# Fitting a Nanobody to a YCII-Related Domain

A surface rich in alanine gives a binder little to grip. The site on this YCII-related domain-containing protein consists largely of helices and loops, where small side chains lie among charged ones. A partner must fit closely against the small groups while satisfying nearby charges and exposed backbone.

Target sequence: MTVFAVEYVYAANSTETRNEVRPAHREWTGSLAQDGVIVASGPYGDGAGALLIFAASDEAALNSILKQDPFAAAGVIAGTRITEWSPVTGMLAGLAA

Starting nanobody sequence: DVQLVESGGGLVQAGGSLRLSCAASGFTIRDYITYWGRQAPGKGREWVSGILADDGTTAYASSVKGRFTISRDNAKNTLYLQMNNLKPEDTALYYCVKVDYYFGSYGTRGEYHAYWGQGTQVTVSS

Folding the sequences together gives this model.
């Protein structure tokens, strides 16, 4: 399994819609966390985006998972950046083994 | 002009089925993210199900997964929500939404804009 850092950029003026969709989004992230697919996730402090740490077999598998995010299907994500991540220091060191 | 007209709501007993339609005009439904939301009396709006523009991938709120199916008919420019095994908790005004993005000036993220219809009432009696 490969570890990916996924960064969301939320659409400007999407806060109200994100609030409406957030319960579904949290159930989706919660289920994936229970399955070990999401290692950690949460919004940035400025509210403009989020960081999600995923374990997936490859980027194609990850993209298929991300399409199921209620936030994606509600159109509140303006951009997504996916970067393979190899944590070497800290509590998550060696996660991408 | 963008218009969304929902239909197919009504009164139904628990365990029953309804199919909602959202007739779209002023845009091609396949080219945009569209979704169904609902609002129960005295409660906030709840996202129910959406369909992506690119390959038509669908997503569902956990409360309706396995019971509701979103689909679209490109020839009729219409979004659908098939609702099976309806429960009293599904009682709500159901509305469809078209999502636009406008990318602004240099350095700005895409600007969210949504169009929605008036909605169609679904009432599920026990």

All structures and outcomes here are computed predictions, not laboratory measurements. Numbering runs sequentially along each chain, without an antibody numbering scheme, and residues belong to the binder unless identified as the target's. Each variant is built from and compared with the baseline, the best design so far. CDR1, CDR2 and CDR3 are the nanobody's binding loops.

## 1. Tyr35→Ser and Asp55→Gln

Tyr35 in CDR1 rests against target Ala74, and Asp55 in CDR2 forms a salt bridge with target Lys67. For this variant, predicted binding deteriorates sharply, and no reliable bound arrangement emerges. Losing either the ring or the charge could be responsible. The starting design remains the baseline.

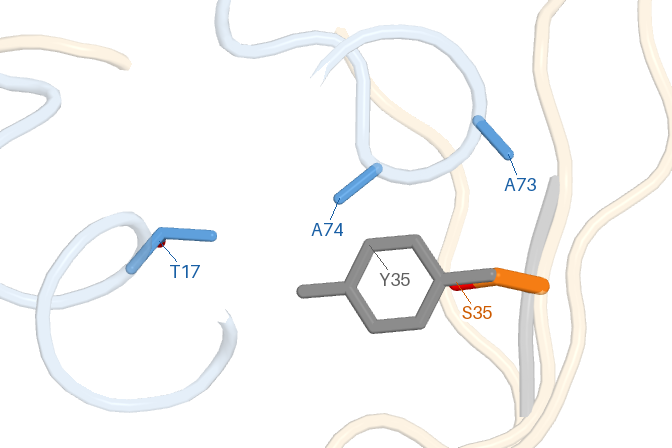
Tyr35→Ser overlaid on the baseline pose near target Thr17, Ala73 and Ala74, with the old side chain gray, the new one orange and target residues blue. Each close-up shows one of several predicted models, with close polar atoms joined by dashes; the discussion ignores those that don't recur across predictions.

## 2. Asp54→Gln and Tyr101→Leu

Asp54 in CDR2 has no stable contact. Tyr101 in CDR3 hydrogen-bonds to the backbone of target Gly75 and Ile77 and lies against target Ala78. The computed verdict is much weaker binding, with no dependable pose, and the pair is discarded. Leucine cannot make tyrosine's side-chain hydrogen bonds, but its effect is not isolated here.

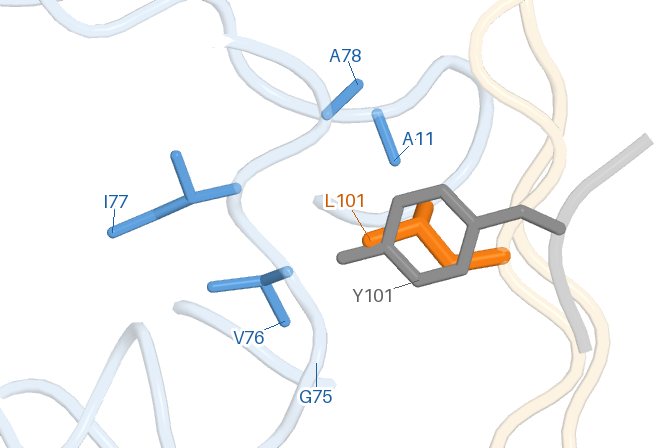
Tyr101→Leu overlaid on the baseline pose near target Gly75, Ile77 and Ala78.

## 3. Ile33→Phe and Phe103→Tyr

Ile33 in CDR1 covers target Ala73, Ala74 and Gly75, while Phe103 in CDR3 grazes target Ala78. This variant is predicted to bind far more loosely and is dropped. Its placement is uncertain, though a ring at position 33 may be too bulky for so close an approach.

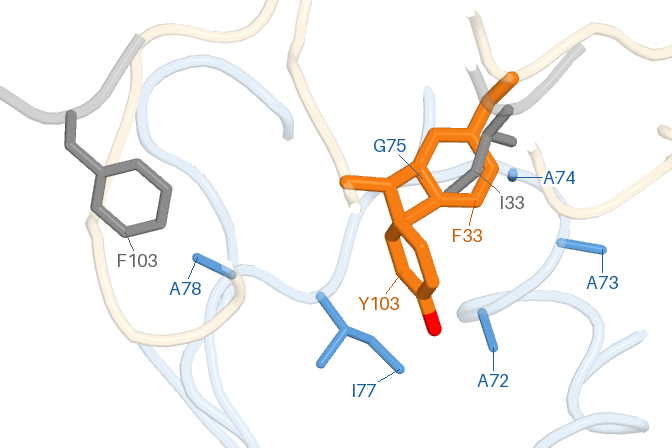
Ile33→Phe and Phe103→Tyr with target Ala73, Ala74, Gly75 and Ala78.

## 4. Tyr101→Pro and Tyr112→Val

Tyr101 bonds to the backbone of target Gly75 and Ile77. Tyr112, also in CDR3, nestles among target Ala11, Ser14, Thr17, Gly75 and Val76, and pairs backbone to backbone with target Ala12. Predicted binding falls steeply, with no credible complex, so the baseline stands. Removing both rings probably costs packing, and proline may also distort the loop.

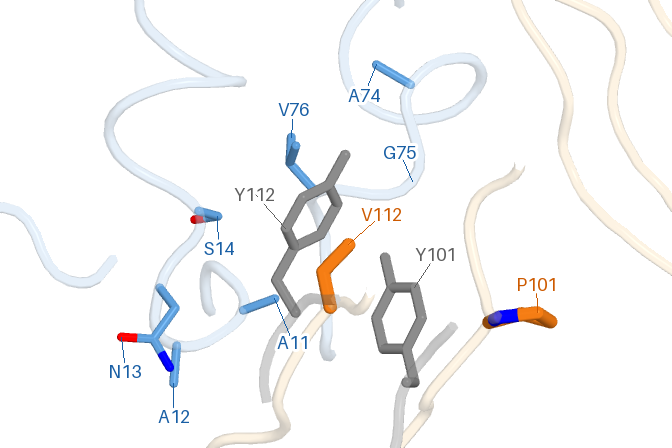
Tyr101→Pro and Tyr112→Val with target Ala11, Ala12, Gly75 and Val76.

## 5. Leu52→Ile and Asp55→Trp

Both CDR2 residues meet target Lys67, Leu52 through packing and Asp55 through charge. The modelled verdict is greatly worsened binding without a settled pose, and neither mutation is kept. Tryptophan cannot replace the salt bridge, a plausible cause, although isoleucine's different branching may contribute.

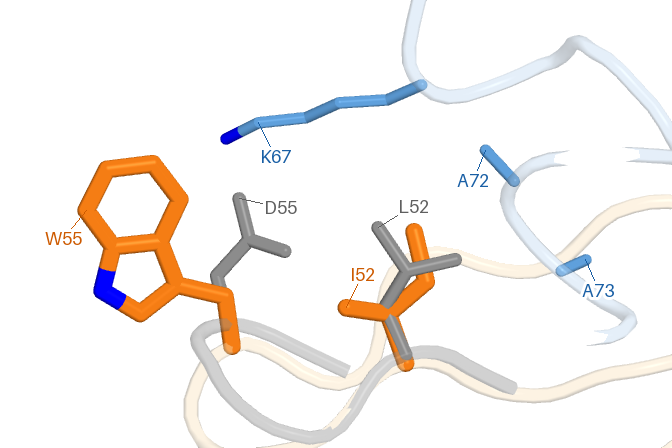
Leu52→Ile and Asp55→Trp overlaid on the baseline pose near target Lys67, Ala72 and Ala73.

## 6. Gly50→Val and Glu111→Ile

Gly50 in CDR2 just reaches target Ala73, and Glu111 in CDR3 brushes target Ala12 and Asn13. This binder is expected to hold the target far more loosely and is set aside. No trustworthy pose shows why. Valine may need room that glycine does not, or isoleucine may suit its polar surroundings poorly.

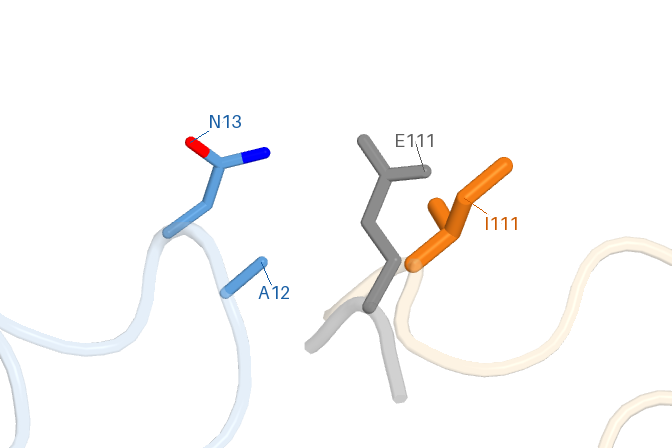
Glu111→Ile overlaid on the baseline pose near target Ala12 and Asn13.

## 7. Ile33→Tyr and Gly50→Leu

Ile33 lies across target Ala73 to Gly75, and Gly50 lightly meets target Ala73. Predicted binding deteriorates severely, leaving the pose unresolved and the baseline unchanged. As in variants 3 and 6, added bulk may crowd this helix end, although neither position is tested alone.

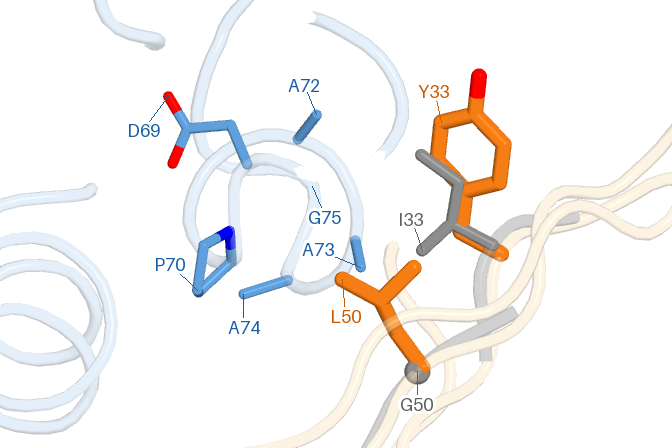
Ile33→Tyr and Gly50→Leu overlaid on the baseline pose near target Pro70, Ala73, Ala74 and Gly75.

## 8. Tyr101→Glu and Tyr112→Val

Tyr101 bonds to the backbone of target Gly75 and Ile77, while Tyr112 spans the target loops carrying Ala11 and Val76. The computed verdict is worsened binding, and the pair is not retained. Glu101 finds no lasting partner. Val112 touches target Ala11 and makes a backbone hydrogen bond to target Asn13, but seems too short to bridge the loops.

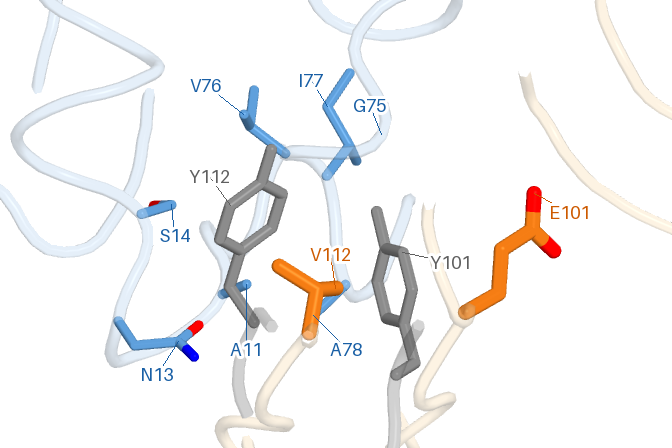
Tyr101→Glu and Tyr112→Val with target Ala11, Asn13, Gly75 and Ile77.

## 9. Tyr101→Val and Tyr102→Glu

Tyr101 engages target Gly75, Ile77 and Ala78, whereas its neighbor Tyr102 has no persistent contact. This variant is predicted to bind more tightly and becomes the baseline.

Val101 gives up the hydrogen bonds but still meets target Ala78, which Glu102 only skims. Phe103 now packs against that alanine, Gly104 pairs with its backbone, and Tyr112 reaches target Asn13. CDR3 appears to settle differently, though this comparison cannot assign credit to either mutation.

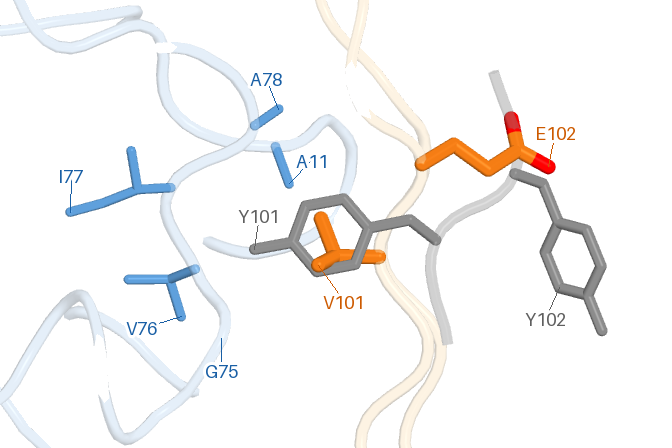
Tyr101→Val and Tyr102→Glu with target Gly75, Ile77 and Ala78.

## 10. Val101→Tyr

Val101 sits against target Ala78, and this mutation restores tyrosine while leaving Glu102 in place. Predicted binding persists essentially unchanged, so valine stays.

Tyr101 regains its hydrogen bonds and touches target Ala11, and Tyr112 bonds to the backbone of target Ala74. However, the contacts that Phe103, Gly104 and Tyr112 gain in variant 9 disappear. Since either residue serves at 101, Glu102 probably accounts for the earlier improvement, for reasons its contacts do not reveal.

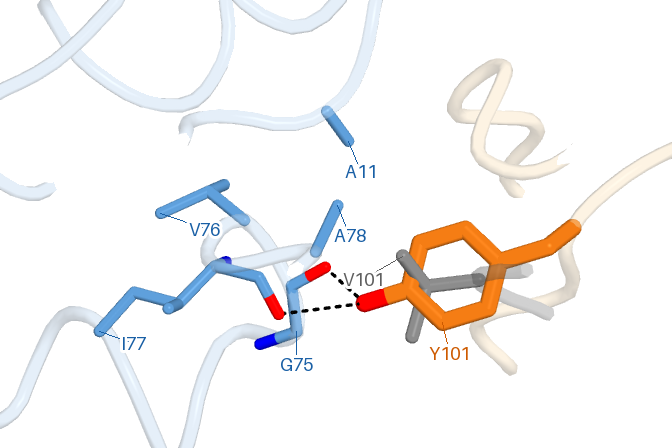
Val101→Tyr with target Ala11, Gly75, Ile77 and Ala78.

## 11. Tyr112→Asn

Tyr112 fills the space among target Ala11, Asn13, Ser14, Gly75 and Val76, and both touches and hydrogen-bonds to target Thr17. The modelled verdict is weaker binding, so tyrosine stays.

Asn112 makes hydrogen bonds to target Asn13 and Gly75 but packs only against target Ala11. Farther away, Thr58 and Ala59 release target Gln68. The new polar contacts apparently cannot repay the lost packing.

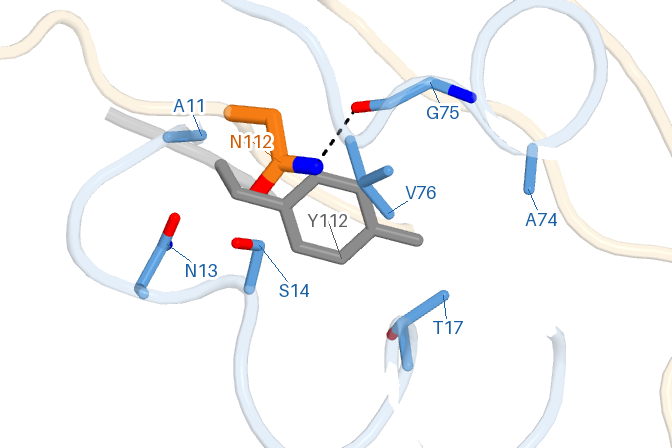
Tyr112→Asn with target Ala11, Asn13, Thr17 and Gly75.

## 12. Asp55→Glu

Asp55 pairs with target Lys67, and glutamate carries the same charge one methylene farther out. The variant is predicted to bind far more loosely, with no well-defined pose, and is dropped. Charge alone seems insufficient, and the reach of the carboxylate probably matters. Losing Asp55 could therefore also explain variants 1 and 5.

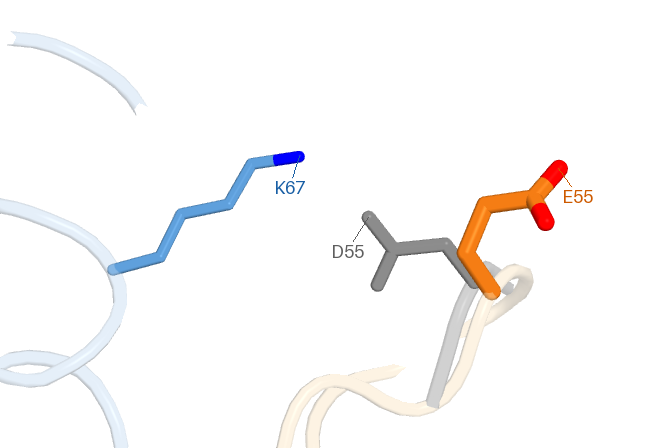
Asp55→Glu overlaid on the baseline pose near target Lys67.

## 13. Ala114→Leu

Ala114 in CDR3 has no regular contact with the target. Predicted binding remains about the same, and alanine is retained. Leu114 merely grazes target Thr17. Elsewhere, contacts gained with target Ala72 and Ala74 may offset those lost with target Gln68.

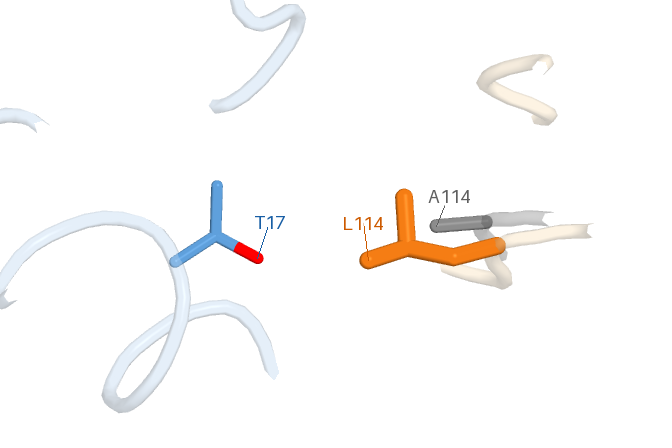
Ala114→Leu with target Thr17.

## 14. Glu111→Asp

In this baseline, Glu111 hydrogen-bonds to target Asn13. The computed verdict is steady binding, and glutamate stays. The shorter Asp111 only brushes target Ala11, Ala12 and Asn13, suggesting that the hydrogen bond contributes little.

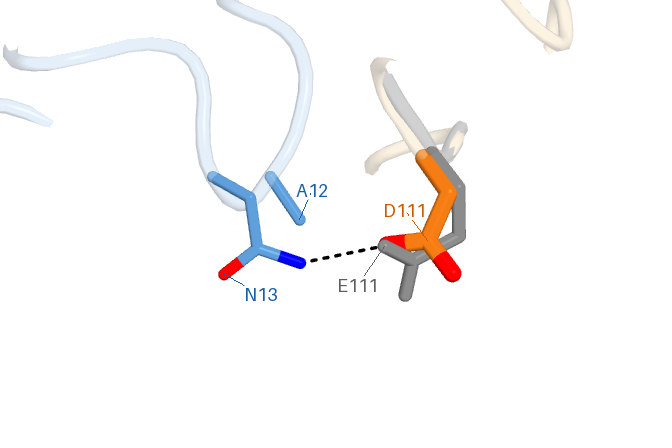
Glu111→Asp with target Ala12 and Asn13.

## 15. Val101→Pro and Tyr112→Val

Val101 meets target Ala78, and Tyr112 links target Ala11, Thr17, Val76 and their neighbors. This variant is expected to bind much more loosely and is discarded. Pro101 makes no stable contact, while Val112 is left packing against target Ala11, with a backbone hydrogen bond to target Asn13. The shrunken contact area is a likely cause, and proline's rigidity may add to it.

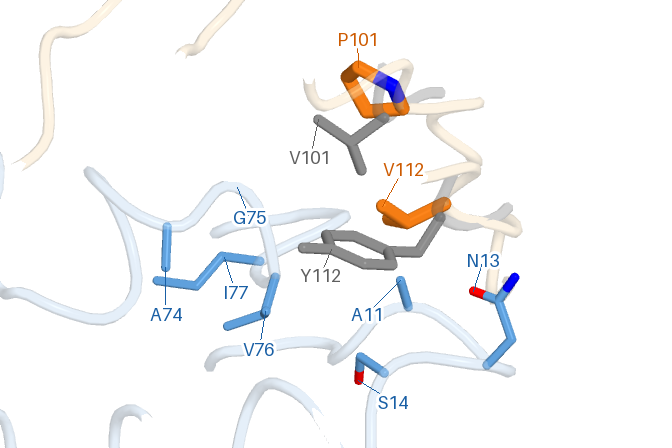
Val101→Pro and Tyr112→Val with target Ala11, Asn13, Gly75 and Val76.

## 16. Tyr112→Met

Tyr112 packs between the target loops carrying Ala11 and Val76 and hydrogen-bonds to target Thr17. For this variant, predicted binding improves, and Met112 joins the baseline.

Methionine loses that hydrogen bond but still contacts target Ala11, Asn13, Ser14, Thr17 and Val76. Leu52 gains contact with target Ala72, while Thr58, Gly104 and Glu111 lose hydrogen bonds. A long, flexible, nonpolar chain plausibly fits this space better than a rigid ring, and fills it as valine and asparagine cannot.

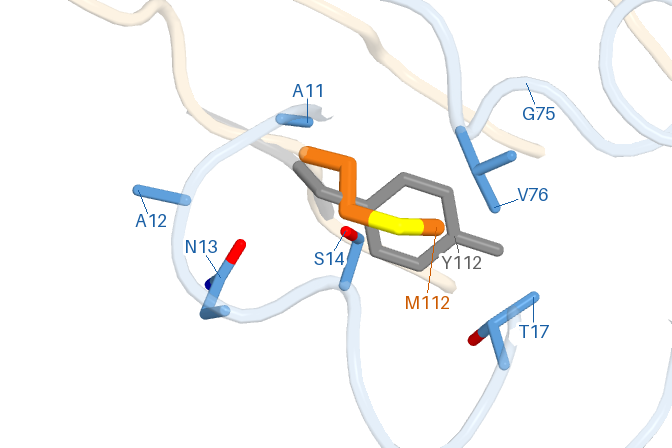
Tyr112→Met with target Ala11, Asn13, Ser14, Thr17 and Val76.

## 17. Val99→Leu and Met112→Gln

Val99 in CDR3 rests on target Gly75, and Met112 lies among target Ala11, Thr17 and Val76. The modelled verdict is greatly worsened binding with no reliable pose, so the baseline holds. Glutamine has roughly methionine's length but may be too polar, and leucine may crowd target Gly75. The effects cannot be separated.

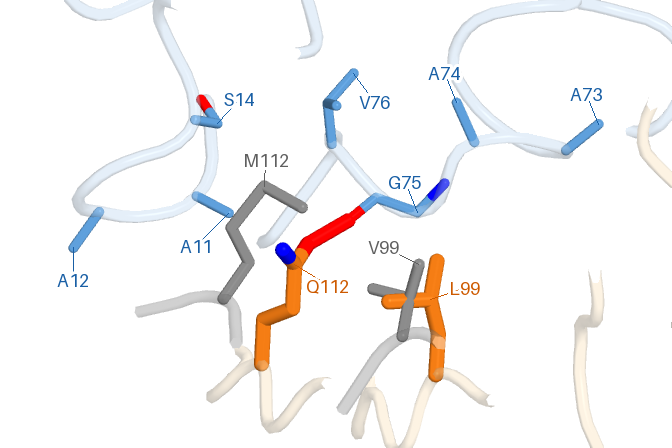
Val99→Leu and Met112→Gln with target Ala11, Ser14, Gly75 and Val76.

## 18. Leu52→Tyr and Thr108→Tyr

Leu52 now touches target Lys67, Ala72 and Ala73, while Thr108 in CDR3 has no lasting contact. This variant is predicted to bind more tightly, and both mutations are kept.

Tyr52 preserves the packing and adds hydrogen bonds to the backbone of target Lys67 and Ala73. Tyr35 and Trp47 gain hydrogen bonds with target Glu20, although Ile33 and Val101 lose some packing. Tyr108 remains without a steady partner. The contacts suggest a role for Tyr52, but neither mutation is tested alone.

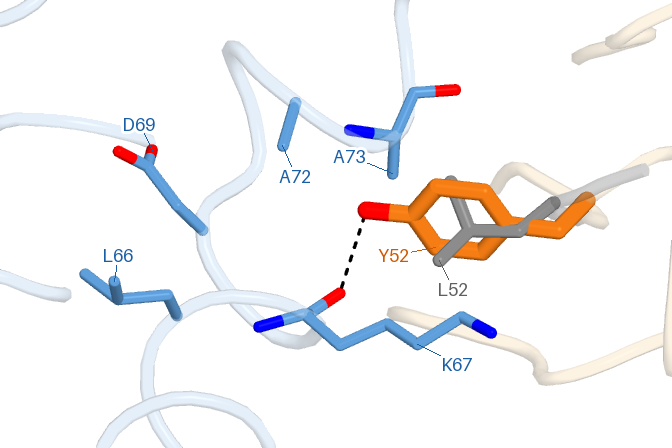
Leu52→Tyr with target Lys67, Ala72 and Ala73.

## The resulting design

The best design carries Leu52→Tyr, Tyr101→Val, Tyr102→Glu, Thr108→Tyr and Tyr112→Met. It is predicted to bind far better than the starting nanobody, and its interface is modelled with confidence.

Final sequence: DVQLVESGGGLVQAGGSLRLSCAASGFTIRDYITYWGRQAPGKGREWVSGIYADDGTTAYASSVKGRFTISRDNAKNTLYLQMNNLKPEDTALYYCVKVDVEFGSYGYRGEMHAYWGQGTQVTVSS

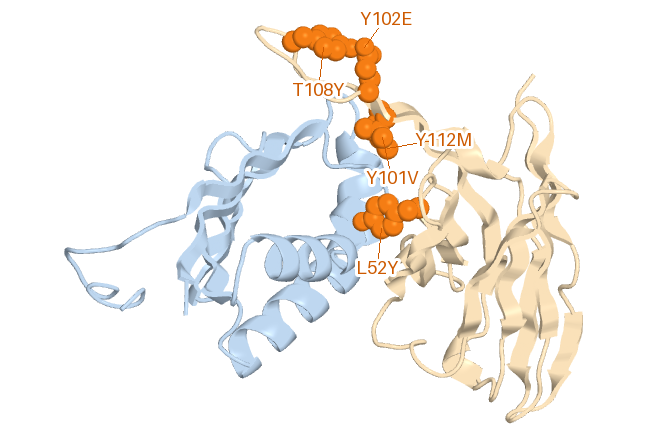
The final complex, with the target pale blue, the binder pale orange and side chains that differ from the start shown as orange spheres.

## What this target wants from a binder

The predictions favor a long, largely nonpolar side chain at position 112, with methionine ahead of tyrosine. Around target Lys67 they favor aspartate specifically at 55, joined in the final complex by a salt bridge from Asp54 and by Tyr52, which arrives together with Tyr108. Position 101 accepts valine or tyrosine when 102 is glutamate.

The rest of the modelled interface rests on close packing by Ile33, Tyr35, Trp47, Val99 and Phe103, and on hydrogen bonds from Gly104, Arg109 and Gly110 to the target backbone. Framework residues Arg45, Ser62 and Tyr95 supply charged or polar partners for the target's glutamates.

The predictions argue against replacing Asp55, even with glutamate, and against short or strongly polar residues at 112. On the weaker evidence of paired mutations, they also disfavor proline at 101 and extra bulk at 33, 50 and 99, where the target's alanines and glycine appear to leave little room.